Mutating a nanobody against an archaeal DUF4332 protein

The starting design was a 117-residue nanobody (VHH), modelled with its CDRs and part of its framework against the helices and loops of a DUF4332 domain-containing protein from a Candidatus Bathyarchaeota archaeon. All structures and outcomes here are computed predictions, and none was checked by experiment.

Target sequence: MEEEKPEVAAPKTFIELTKVKGIGPKWSERLRNAGVNSADELAKCNSKELAEKLGVSEKIVSRWIRNANEIVANK

Starting nanobody: QVQLQESGGGLVQAGGSLRLSCAASGSTLGSHSVGWYRQAPGKQRELVAVIIEGDTSYADSVKGRFTISRDNAKNTVYLQMDSLRPEDTAVYYCNADGTGPEGGYYWGQGTQVTVSS

Structure prediction before any mutation:
Amino acid sequence: MEEEKPEVAAPKTFIELTKVKGIGPKWSERLRNAGVNSADELAKCNSKELAEKLGVSEKIVSRWIRNANEIVANK
Amino acid sequence: QVQLQESGGGLVQAGGSLRLSCAASGSTLGSHSVGWYRQAPGKQRELVAVIIEGDTSYADSVKGRFTISRDNAKNTVYLQMDSLRPEDTAVYYCNADGTGPEGGYYWGQGTQVTVSS
């Protein structure tokens, strides 16, 4: 059995939250605690539900979702 | 590596206005979520307003009275505070969260706002 370098798992569908413009260590931790673990997941979130969980406006969450979609779309 | 410096605090009568500034050095704020938080004596720090690019969010207690904005050329974020009330009395902190040159989560030192009745 050959050992190979581990490939980045499913690079098409897993992009770290901190690659999303406007999301650094604080907001990525808050998002993970709310059950959102990647930019791919964030891109598919319901903005109203997530805003309620995070205690911010839907406009801010929609901005994050838009930024996440831009990154996902380039993959 | 990012340094944030607040200014513009002070004493003002109820109904008055102040504009707070949060100037950044060391890196640009273009990719950061920039927020204003406040902490009154004996209370926990609370989010007042946040801006990401051109989109904003406000705490319910300040909607319609406070406006957050940014000037990318000056690398500065502002909080315009109008119709101030005694309950707005607090230390106001600027915060940046983003992926800048070393990544990070940064706070300023705070500026006192006191609203007299």
């Amino acid at each position: 059995m050959e050992e190979e370098k581990p490939e980045v798992a499913a690079p098409k569908t897993f992009i770290e939250l901190t690659k999303v413009k406007g999301i650094g260590p604080k907001w990525s931790e808050r998002l993970r605690n709310a059950g959102v673990n990647s930019a791919d997941e964030l891109a598919k979130c319901n903005s109203k539900e997530l805003a309620e969980k995070l205690g911010v406006s839907e406009k801010i969450v929609s901005r994050w979702i838009r930024n996440a979609n831009e990154i996902v779309a380039n993959k | 590596q990012v340094q944030l410096q607040e200014s513009g605090g002070g004493l003002v009568q109820a109904g008055g206005s102040l504009r707070l500034s949060c100037a950044a050095s060391g890196s640009t704020l273009g990719s950061h979520s920039v927020g204003w938080y406040r902490q009154a004596p004996g209370k926990q720090r609370e989010l007042v307003a946040v801006i990401i690019e051109g989109d904003t969010s406000y705490a319910d207690s300040v909607k319609g009275r406070f406006t957050i904005s940014r000037d990318n050329a000056k690398n500065t974020v502002y909080l315009q505070m109008d119709s101030l009330r005694p309950e707005d009395t607090a230390v106001y902190y600027c915060n940046a969260d983003g992926t800048g040159p070393e990544g990070g989560y940064y706070w300023g030192q705070g500026t006192q706002v006191t609203v007299s009745s």

Numbering is sequential along each chain and follows no antibody scheme. In CDR1, Ser31 and Ser33 hydrogen bonded to the backbone of target Gly22. In CDR2, Ile52 lay against target Ile60, Arg63 and Trp64, while Glu53 and Asp55 formed salt bridges with that arginine. In CDR3, Asp97 hydrogen bonded to the backbone of target Gly24, Lys26 and Trp27. The nanobody's Tyr37 and Tyr105 also met target Lys26.

The first round changed Asp55 to Tyr, and predicted binding was far weaker. The aspartate had formed salt bridges with target Arg63 and Arg66. The variant could not be placed reliably on the target, so its contacts are unknown, but the ring may have been too bulky for this spot.

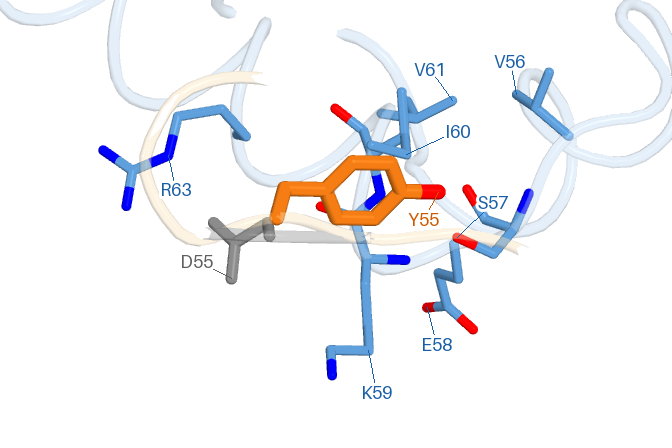
Asp55 to Tyr overlaid on the earlier pose near target Lys59, Ile60 and Arg63, with the old side chain gray, the new one orange and target residues blue. Throughout, dashed lines are the polar contacts of just the one model drawn; the text follows the consensus of the predictions, so the two can differ.

Ile52 to Gly made the nanobody much less sticky in the model, with no dependable pose. Glycine removed the side chain that had rested on target Ile60, Arg63 and Trp64, probably leaving a hydrophobic patch uncovered and loosening CDR2.

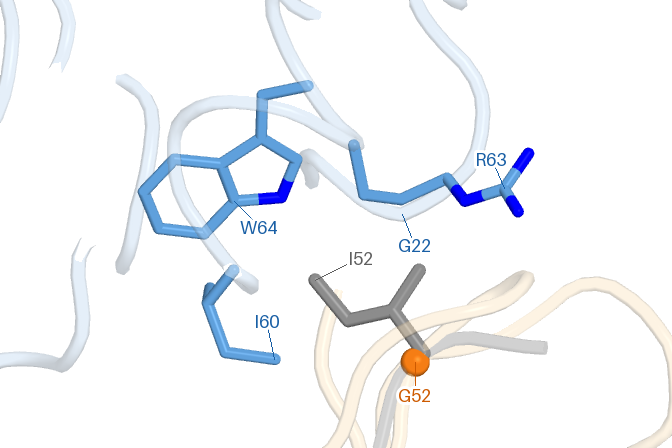
Ile52 to Gly on the earlier pose, with target Ile60, Arg63 and Trp64.

Ser33 to Lys together with Ser57 to Trp ranked far below the starting design in predicted binding. Ser33 had bonded to the backbone of target Gly22, and the nanobody's Ser57 to the target's own Ser57. No convincing complex emerged. Both replacements were much larger than serine, and either could have crowded the interface.

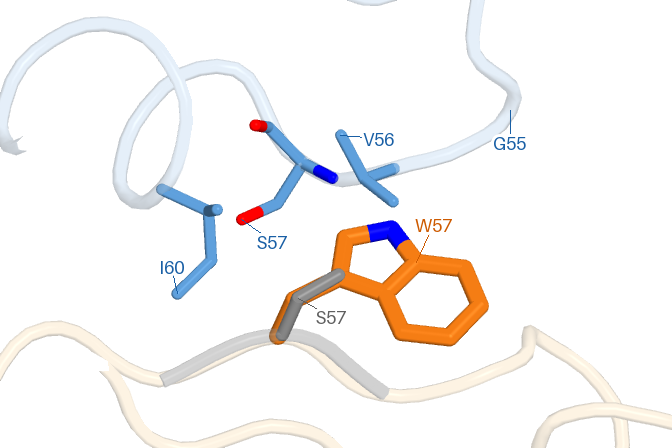
Ser57 to Trp on the earlier pose, beside target Val56, Ser57 and Ile60.

Ser57 to Arg, on its own, was predicted to be very detrimental. The serine had hydrogen bonded to both the backbone and side chain of target Ser57 and nestled against target Ile60. The arginine variant found no reliable position, suggesting that this close approach had little room for a long, charged side chain.

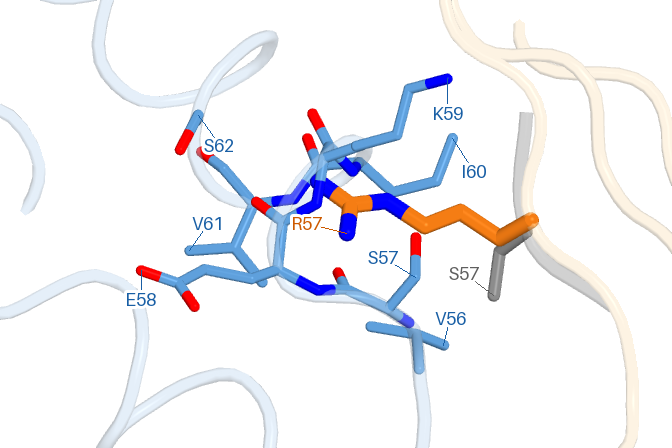
Ser57 to Arg on the earlier pose, near target Ser57, Lys59 and Ile60.

For Gly30 to Trp with Asp97 to Ser, the expected effect on affinity was a large loss, and the pose became uncertain. Gly30 had only grazed target Lys21, whereas Asp97 had bonded to the backbone where a target helix begins. Exposed backbone NH groups at a helix start suit a carboxylate, which serine lacks, though the tryptophan could also have contributed.

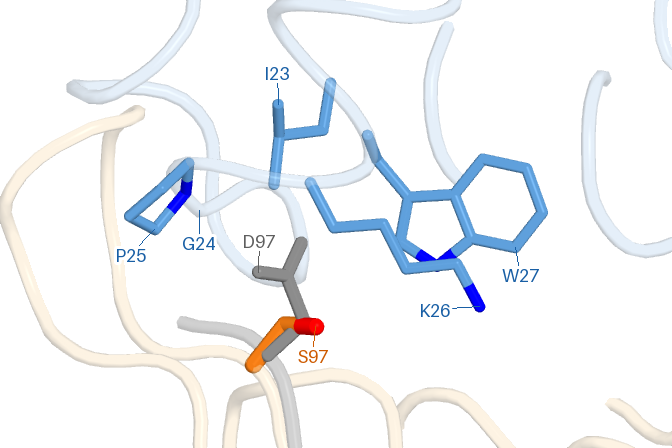
Asp97 to Ser on the earlier pose, facing target Gly24 through Trp27.

With Ser57 to Arg and Tyr105 to His, computed binding was far weaker and no trustworthy pose appeared. Tyr105 had leaned on target Lys26. Since the arginine alone had been just as disruptive, this round said little about histidine.

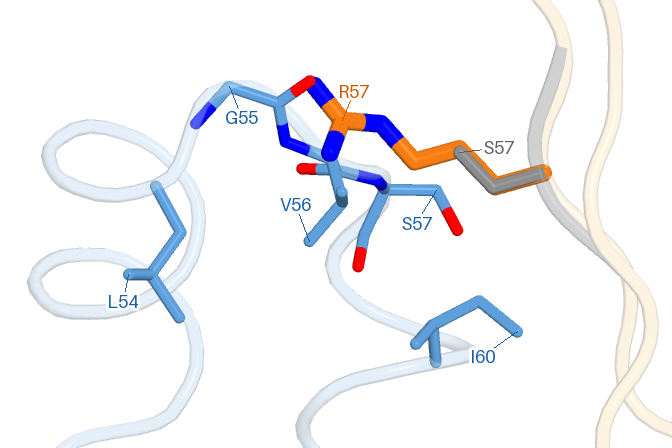
Ser57 to Arg on the earlier pose, with target Gly55, Val56, Ser57 and Ile60.

Ile52 to Asp with Asp55 to Glu left the modelled nanobody much less sticky, without a settled binding position. Glutamate kept the charge that had paired with target Arg63 and Arg66, while aspartate put a charge where isoleucine had covered target Ile60 and Trp64. The latter seems the likelier problem, but the two were not separated.

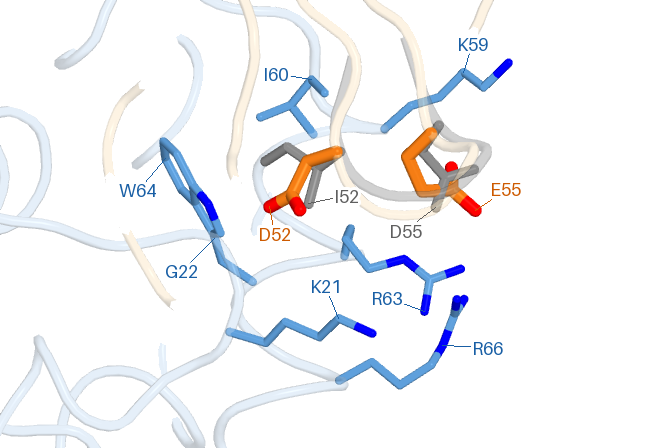
Ile52 to Asp and Asp55 to Glu on the earlier pose, near target Ile60, Arg63, Trp64 and Arg66.

Asp97 to Ile, made alone, put predicted binding far below that of the starting design, and the complex could not be modelled with confidence. An isoleucine side chain cannot accept hydrogen bonds, so it presumably left the backbone of target Gly24, Lys26 and Trp27 without a partner.

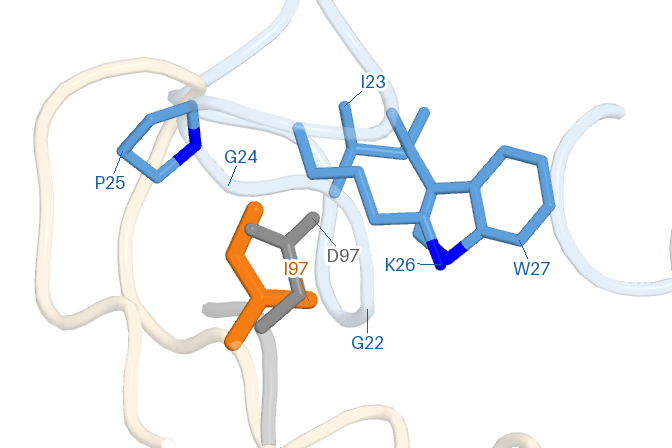
Asp97 to Ile on the earlier pose, against target Gly24 through Trp27.

Gly98 to Asp was predicted to be detrimental. Like the glycine, the aspartate only brushed target Gly24 and Pro25. Elsewhere, Ser31 and Ser33 lost their bonds to target Gly22, Val50 left target Ile60, and Ser33 bonded to target Trp27. A second negative charge beside Asp97 may have been unfavorable, though the contacts did not establish that.

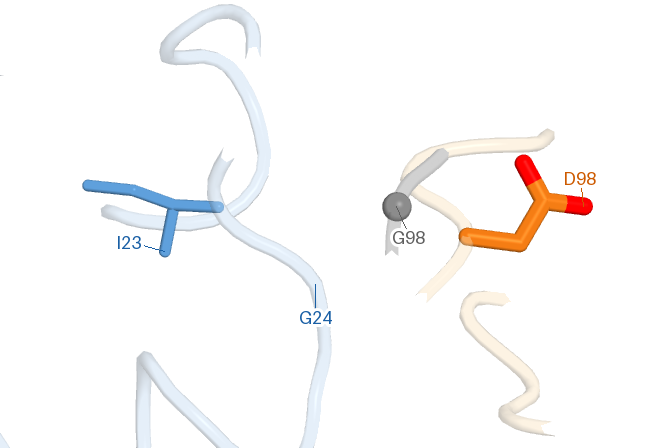
Gly98 to Asp beside target Ile23 and Gly24.

Ser33 to Leu with Asp97 to Asn brought a steep drop in expected affinity and no credible pose. Leucine removed the hydroxyl that had bonded to target Gly22. Asparagine kept the shape of aspartate but lost the charge that probably suited the target's helix start. Either could account for the result.

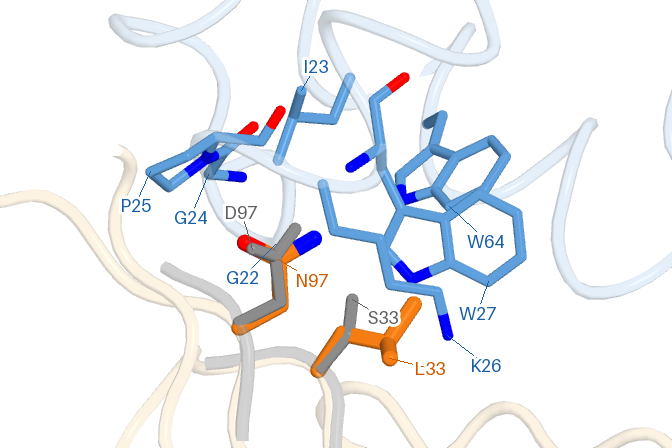
Asp97 to Asn and Ser33 to Leu on the earlier pose, with target Gly22 through Trp27.

After His32 to Tyr, predicted binding was about the same. The histidine had scarcely reached target Gly22, and the tyrosine made no consistent contact. Tyr37 gained a bond to target Arg30, and Ser31, Ser33 and Val50 shifted as they had with Gly98 to Asp, so that rearrangement need not be costly. The starting design remained the best so far.

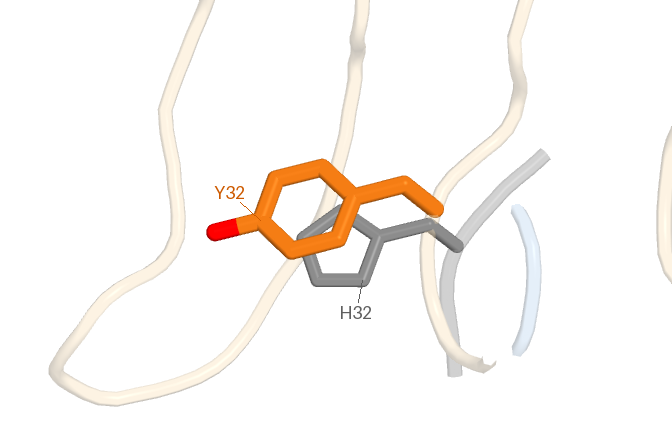
His32 to Tyr, with no target residue near enough to be drawn.

Glu53 to Ser with Asp55 to Leu made the nanobody stickier in the model, and both were carried forward. The salt bridges to target Arg63 and Arg66 disappeared, as did the bond from Glu53 to target Asn67, and Ser53 made only glancing contact. Leu55, however, settled against target Lys59, Ile60 and Arg63. Lysine and arginine have long hydrocarbon stems, and covering them may be worth more than salt bridges exposed to water, although neither mutation was tried alone.

The shift of Ser31, Ser33 and Val50 recurred as well. Ile52 reached target Trp27, and Tyr37 bonded to target Arg30.

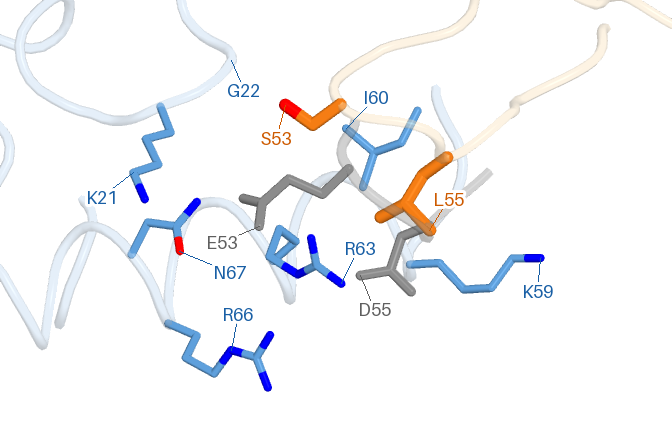
Asp55 to Leu and Glu53 to Ser, with target Lys21, Lys59, Ile60, Arg63 and Arg66.

Gly98 to Leu, added to that design, ranked above it in predicted binding and was kept. The leucine still only skimmed target Gly24 and Pro25, and Thr99 lost its packing against target Thr18, so the contacts did not explain the gain. Leucine might have steadied CDR3 without adding the charge that aspartate brought.

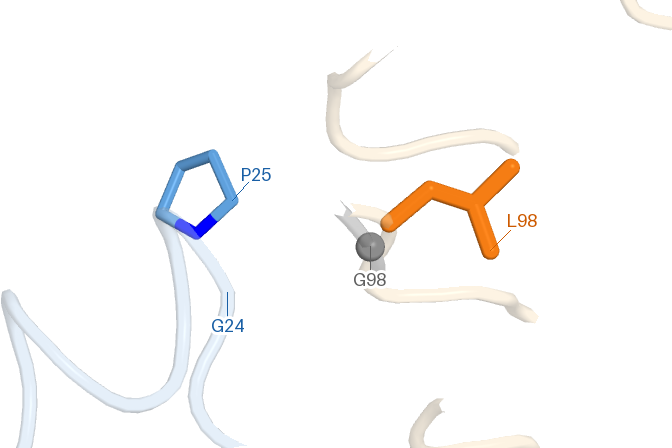
Gly98 to Leu next to target Gly24 and Pro25.

Applied to the best design so far, Leu55 to Gln with Thr56 to Leu was predicted to be very detrimental, leaving the pose unresolved. Glutamine put a polar group where leucine had covered target Lys59, Ile60 and Arg63. Thr56 had bonded to target Ser57 through its backbone, which leucine could also do in principle, though a change in local shape might prevent it.

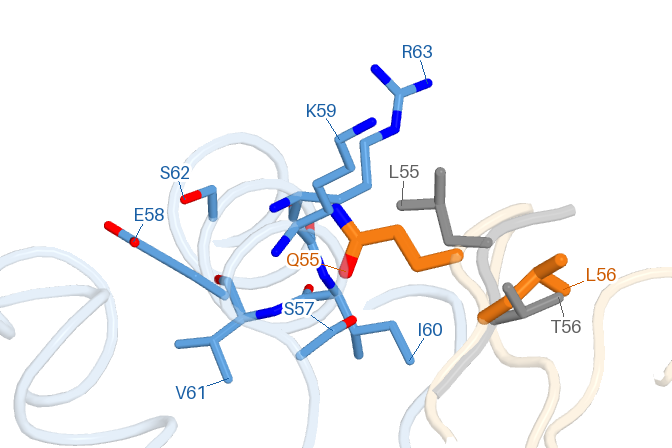
Leu55 to Gln and Thr56 to Leu on the earlier pose, along target Ser57 through Arg63.

For Asp97 to Thr with Tyr105 to Asp, expected affinity fell sharply, and no reliable complex was found. The pair removed the carboxylate at the target's helix start, along with a ring that had rested on target Lys26 and bonded to Arg30. Earlier results made position 97 the obvious suspect, so aspartate at 105 could not be judged.

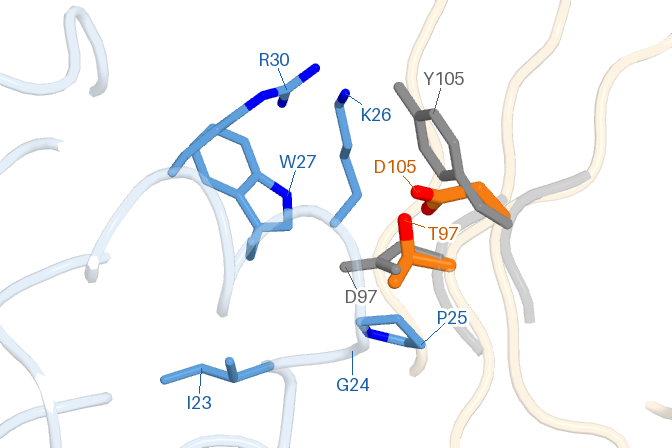
Asp97 to Thr and Tyr105 to Asp on the earlier pose, near target Gly24, Lys26, Trp27 and Arg30.

Predicted binding after Thr99 to Ser was weaker, and the mutation was set aside. Threonine had lightly touched target Thr18, Ile23 and Gly24. Serine sat more closely against Ile23, and the nanobody's Gly100 gained a backbone bond with target Thr18. However, Tyr37 and Tyr105 both lost their bonds to target Arg30, which may have outweighed those gains.

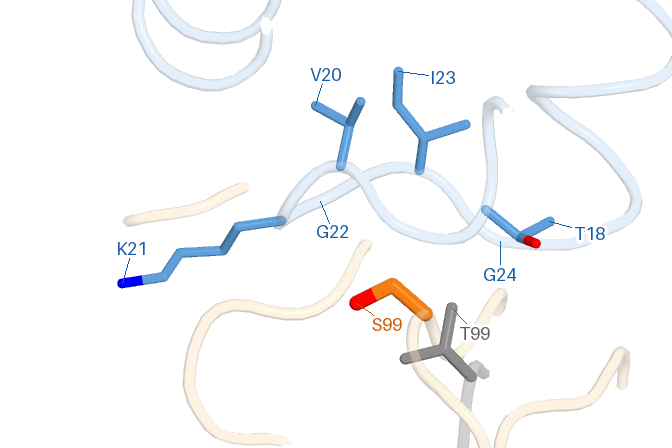
Thr99 to Ser near target Thr18, Ile23 and Gly24.

Leu55 to Tyr with Gly104 to Phe rendered the modelled nanobody far less sticky, with no clear pose. Leu55 had fitted against target Lys59, Ile60 and Arg63, while Gly104 had hardly met target Pro25. The result agreed with the earlier tyrosine at 55, but the phenylalanine could also have distorted CDR3.

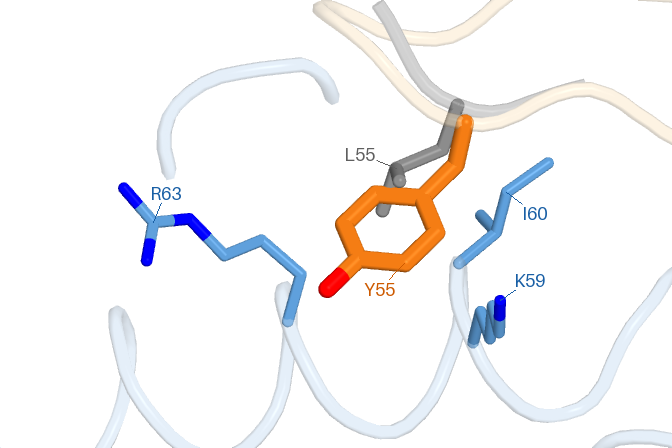
Leu55 to Tyr on the earlier pose, with target Lys59, Ile60 and Arg63.

Thr99 to Ser with Tyr105 to Glu ranked above the best design so far in predicted binding, and both were kept. Ser99 again lay against target Ile23. Glu105 stayed against target Lys26, and neither it nor Tyr37 bonded to target Arg30. Instead, Tyr37 bonded to and packed against Lys26, and the nanobody's Asn95 joined it there.

Because serine alone had scored below the same parent, the glutamate made the difference, at least alongside Ser99. Its negative charge plausibly suited the lysine, although no salt bridge was seen.

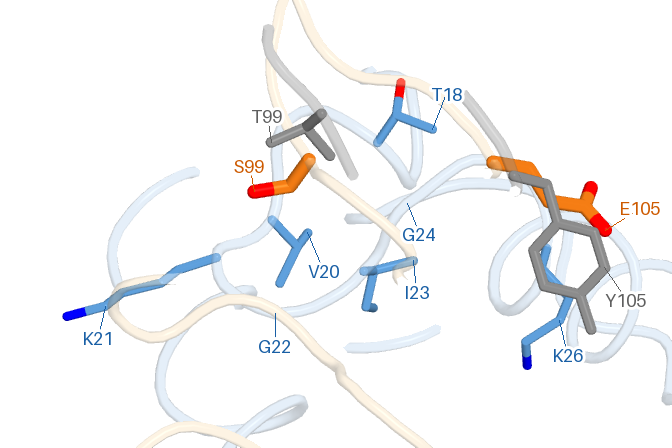
Thr99 to Ser and Tyr105 to Glu, with target Thr18, Ile23 and Lys26.

On this updated design, Ser57 to Arg was predicted to be strongly detrimental, with no dependable pose. The serine had sat against target Val56 and Ser57 and bonded to the latter's backbone. The mutations gained elsewhere had apparently made no room for arginine.

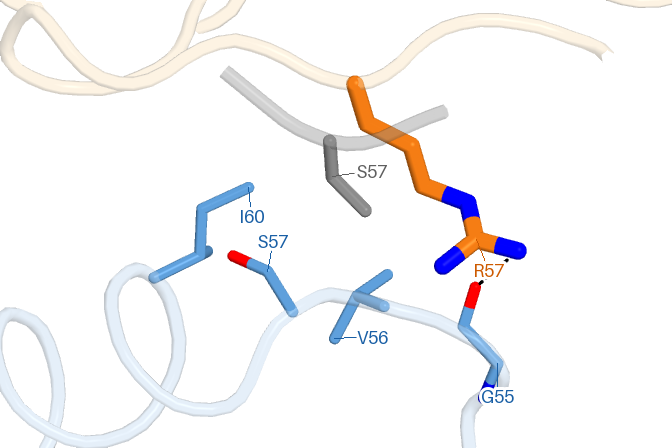
Ser57 to Arg beside target Gly55, Val56, Ser57 and Ile60.

The best design overall carried Glu53 to Ser, Asp55 to Leu, Gly98 to Leu, Thr99 to Ser and Tyr105 to Glu. Its predicted binding was far better than that of the starting design, and its interface was modelled with confidence.

Final nanobody: QVQLQESGGGLVQAGGSLRLSCAASGSTLGSHSVGWYRQAPGKQRELVAVIISGLTSYADSVKGRFTISRDNAKNTVYLQMDSLRPEDTAVYYCNADLSGPEGGEYWGQGTQVTVSS

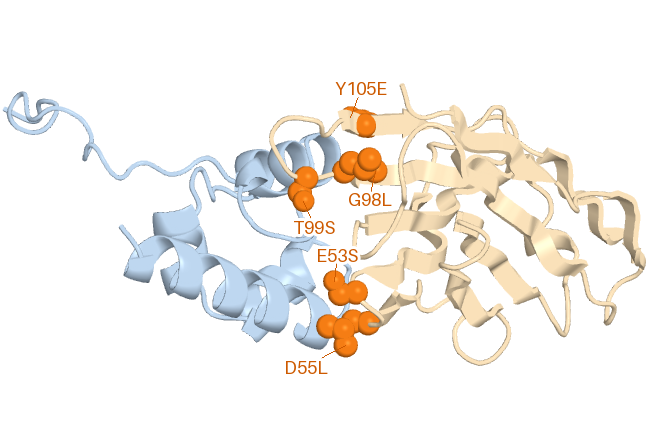
The whole final complex, with the target pale blue, the nanobody pale orange and side chains that differ from the start as orange spheres.

For this target, the predictions favor an aspartate at nanobody position 97, facing the backbone of target Gly24, Lys26 and Trp27. They also favor medium-sized aliphatic side chains in CDR2, with Ile52 against target Ile60 and Trp64, and Leu55, introduced alongside Ser53, across target Lys59, Ile60 and Arg63. A small serine at 57 suits the close approach to target Val56 and Ser57.

Around target Lys26, the favored arrangement has Glu105, paired with Ser99, and support from the nanobody's Tyr37, Asn95 and Trp107. Ser33 and framework Leu47 meet target Trp27, and leucine is preferred at 98 for reasons the contacts leave open.

The predictions argue against replacing Asp97, removing the side chain at 52, or putting tyrosine at 55, arginine at 57 or aspartate at 98. A charge at 52 and larger residues at 33 also look risky, though they were tried only alongside other mutations. The target's basic residues need not all be matched with acids, since the best design had no modelled salt bridge to Arg63 or Arg66.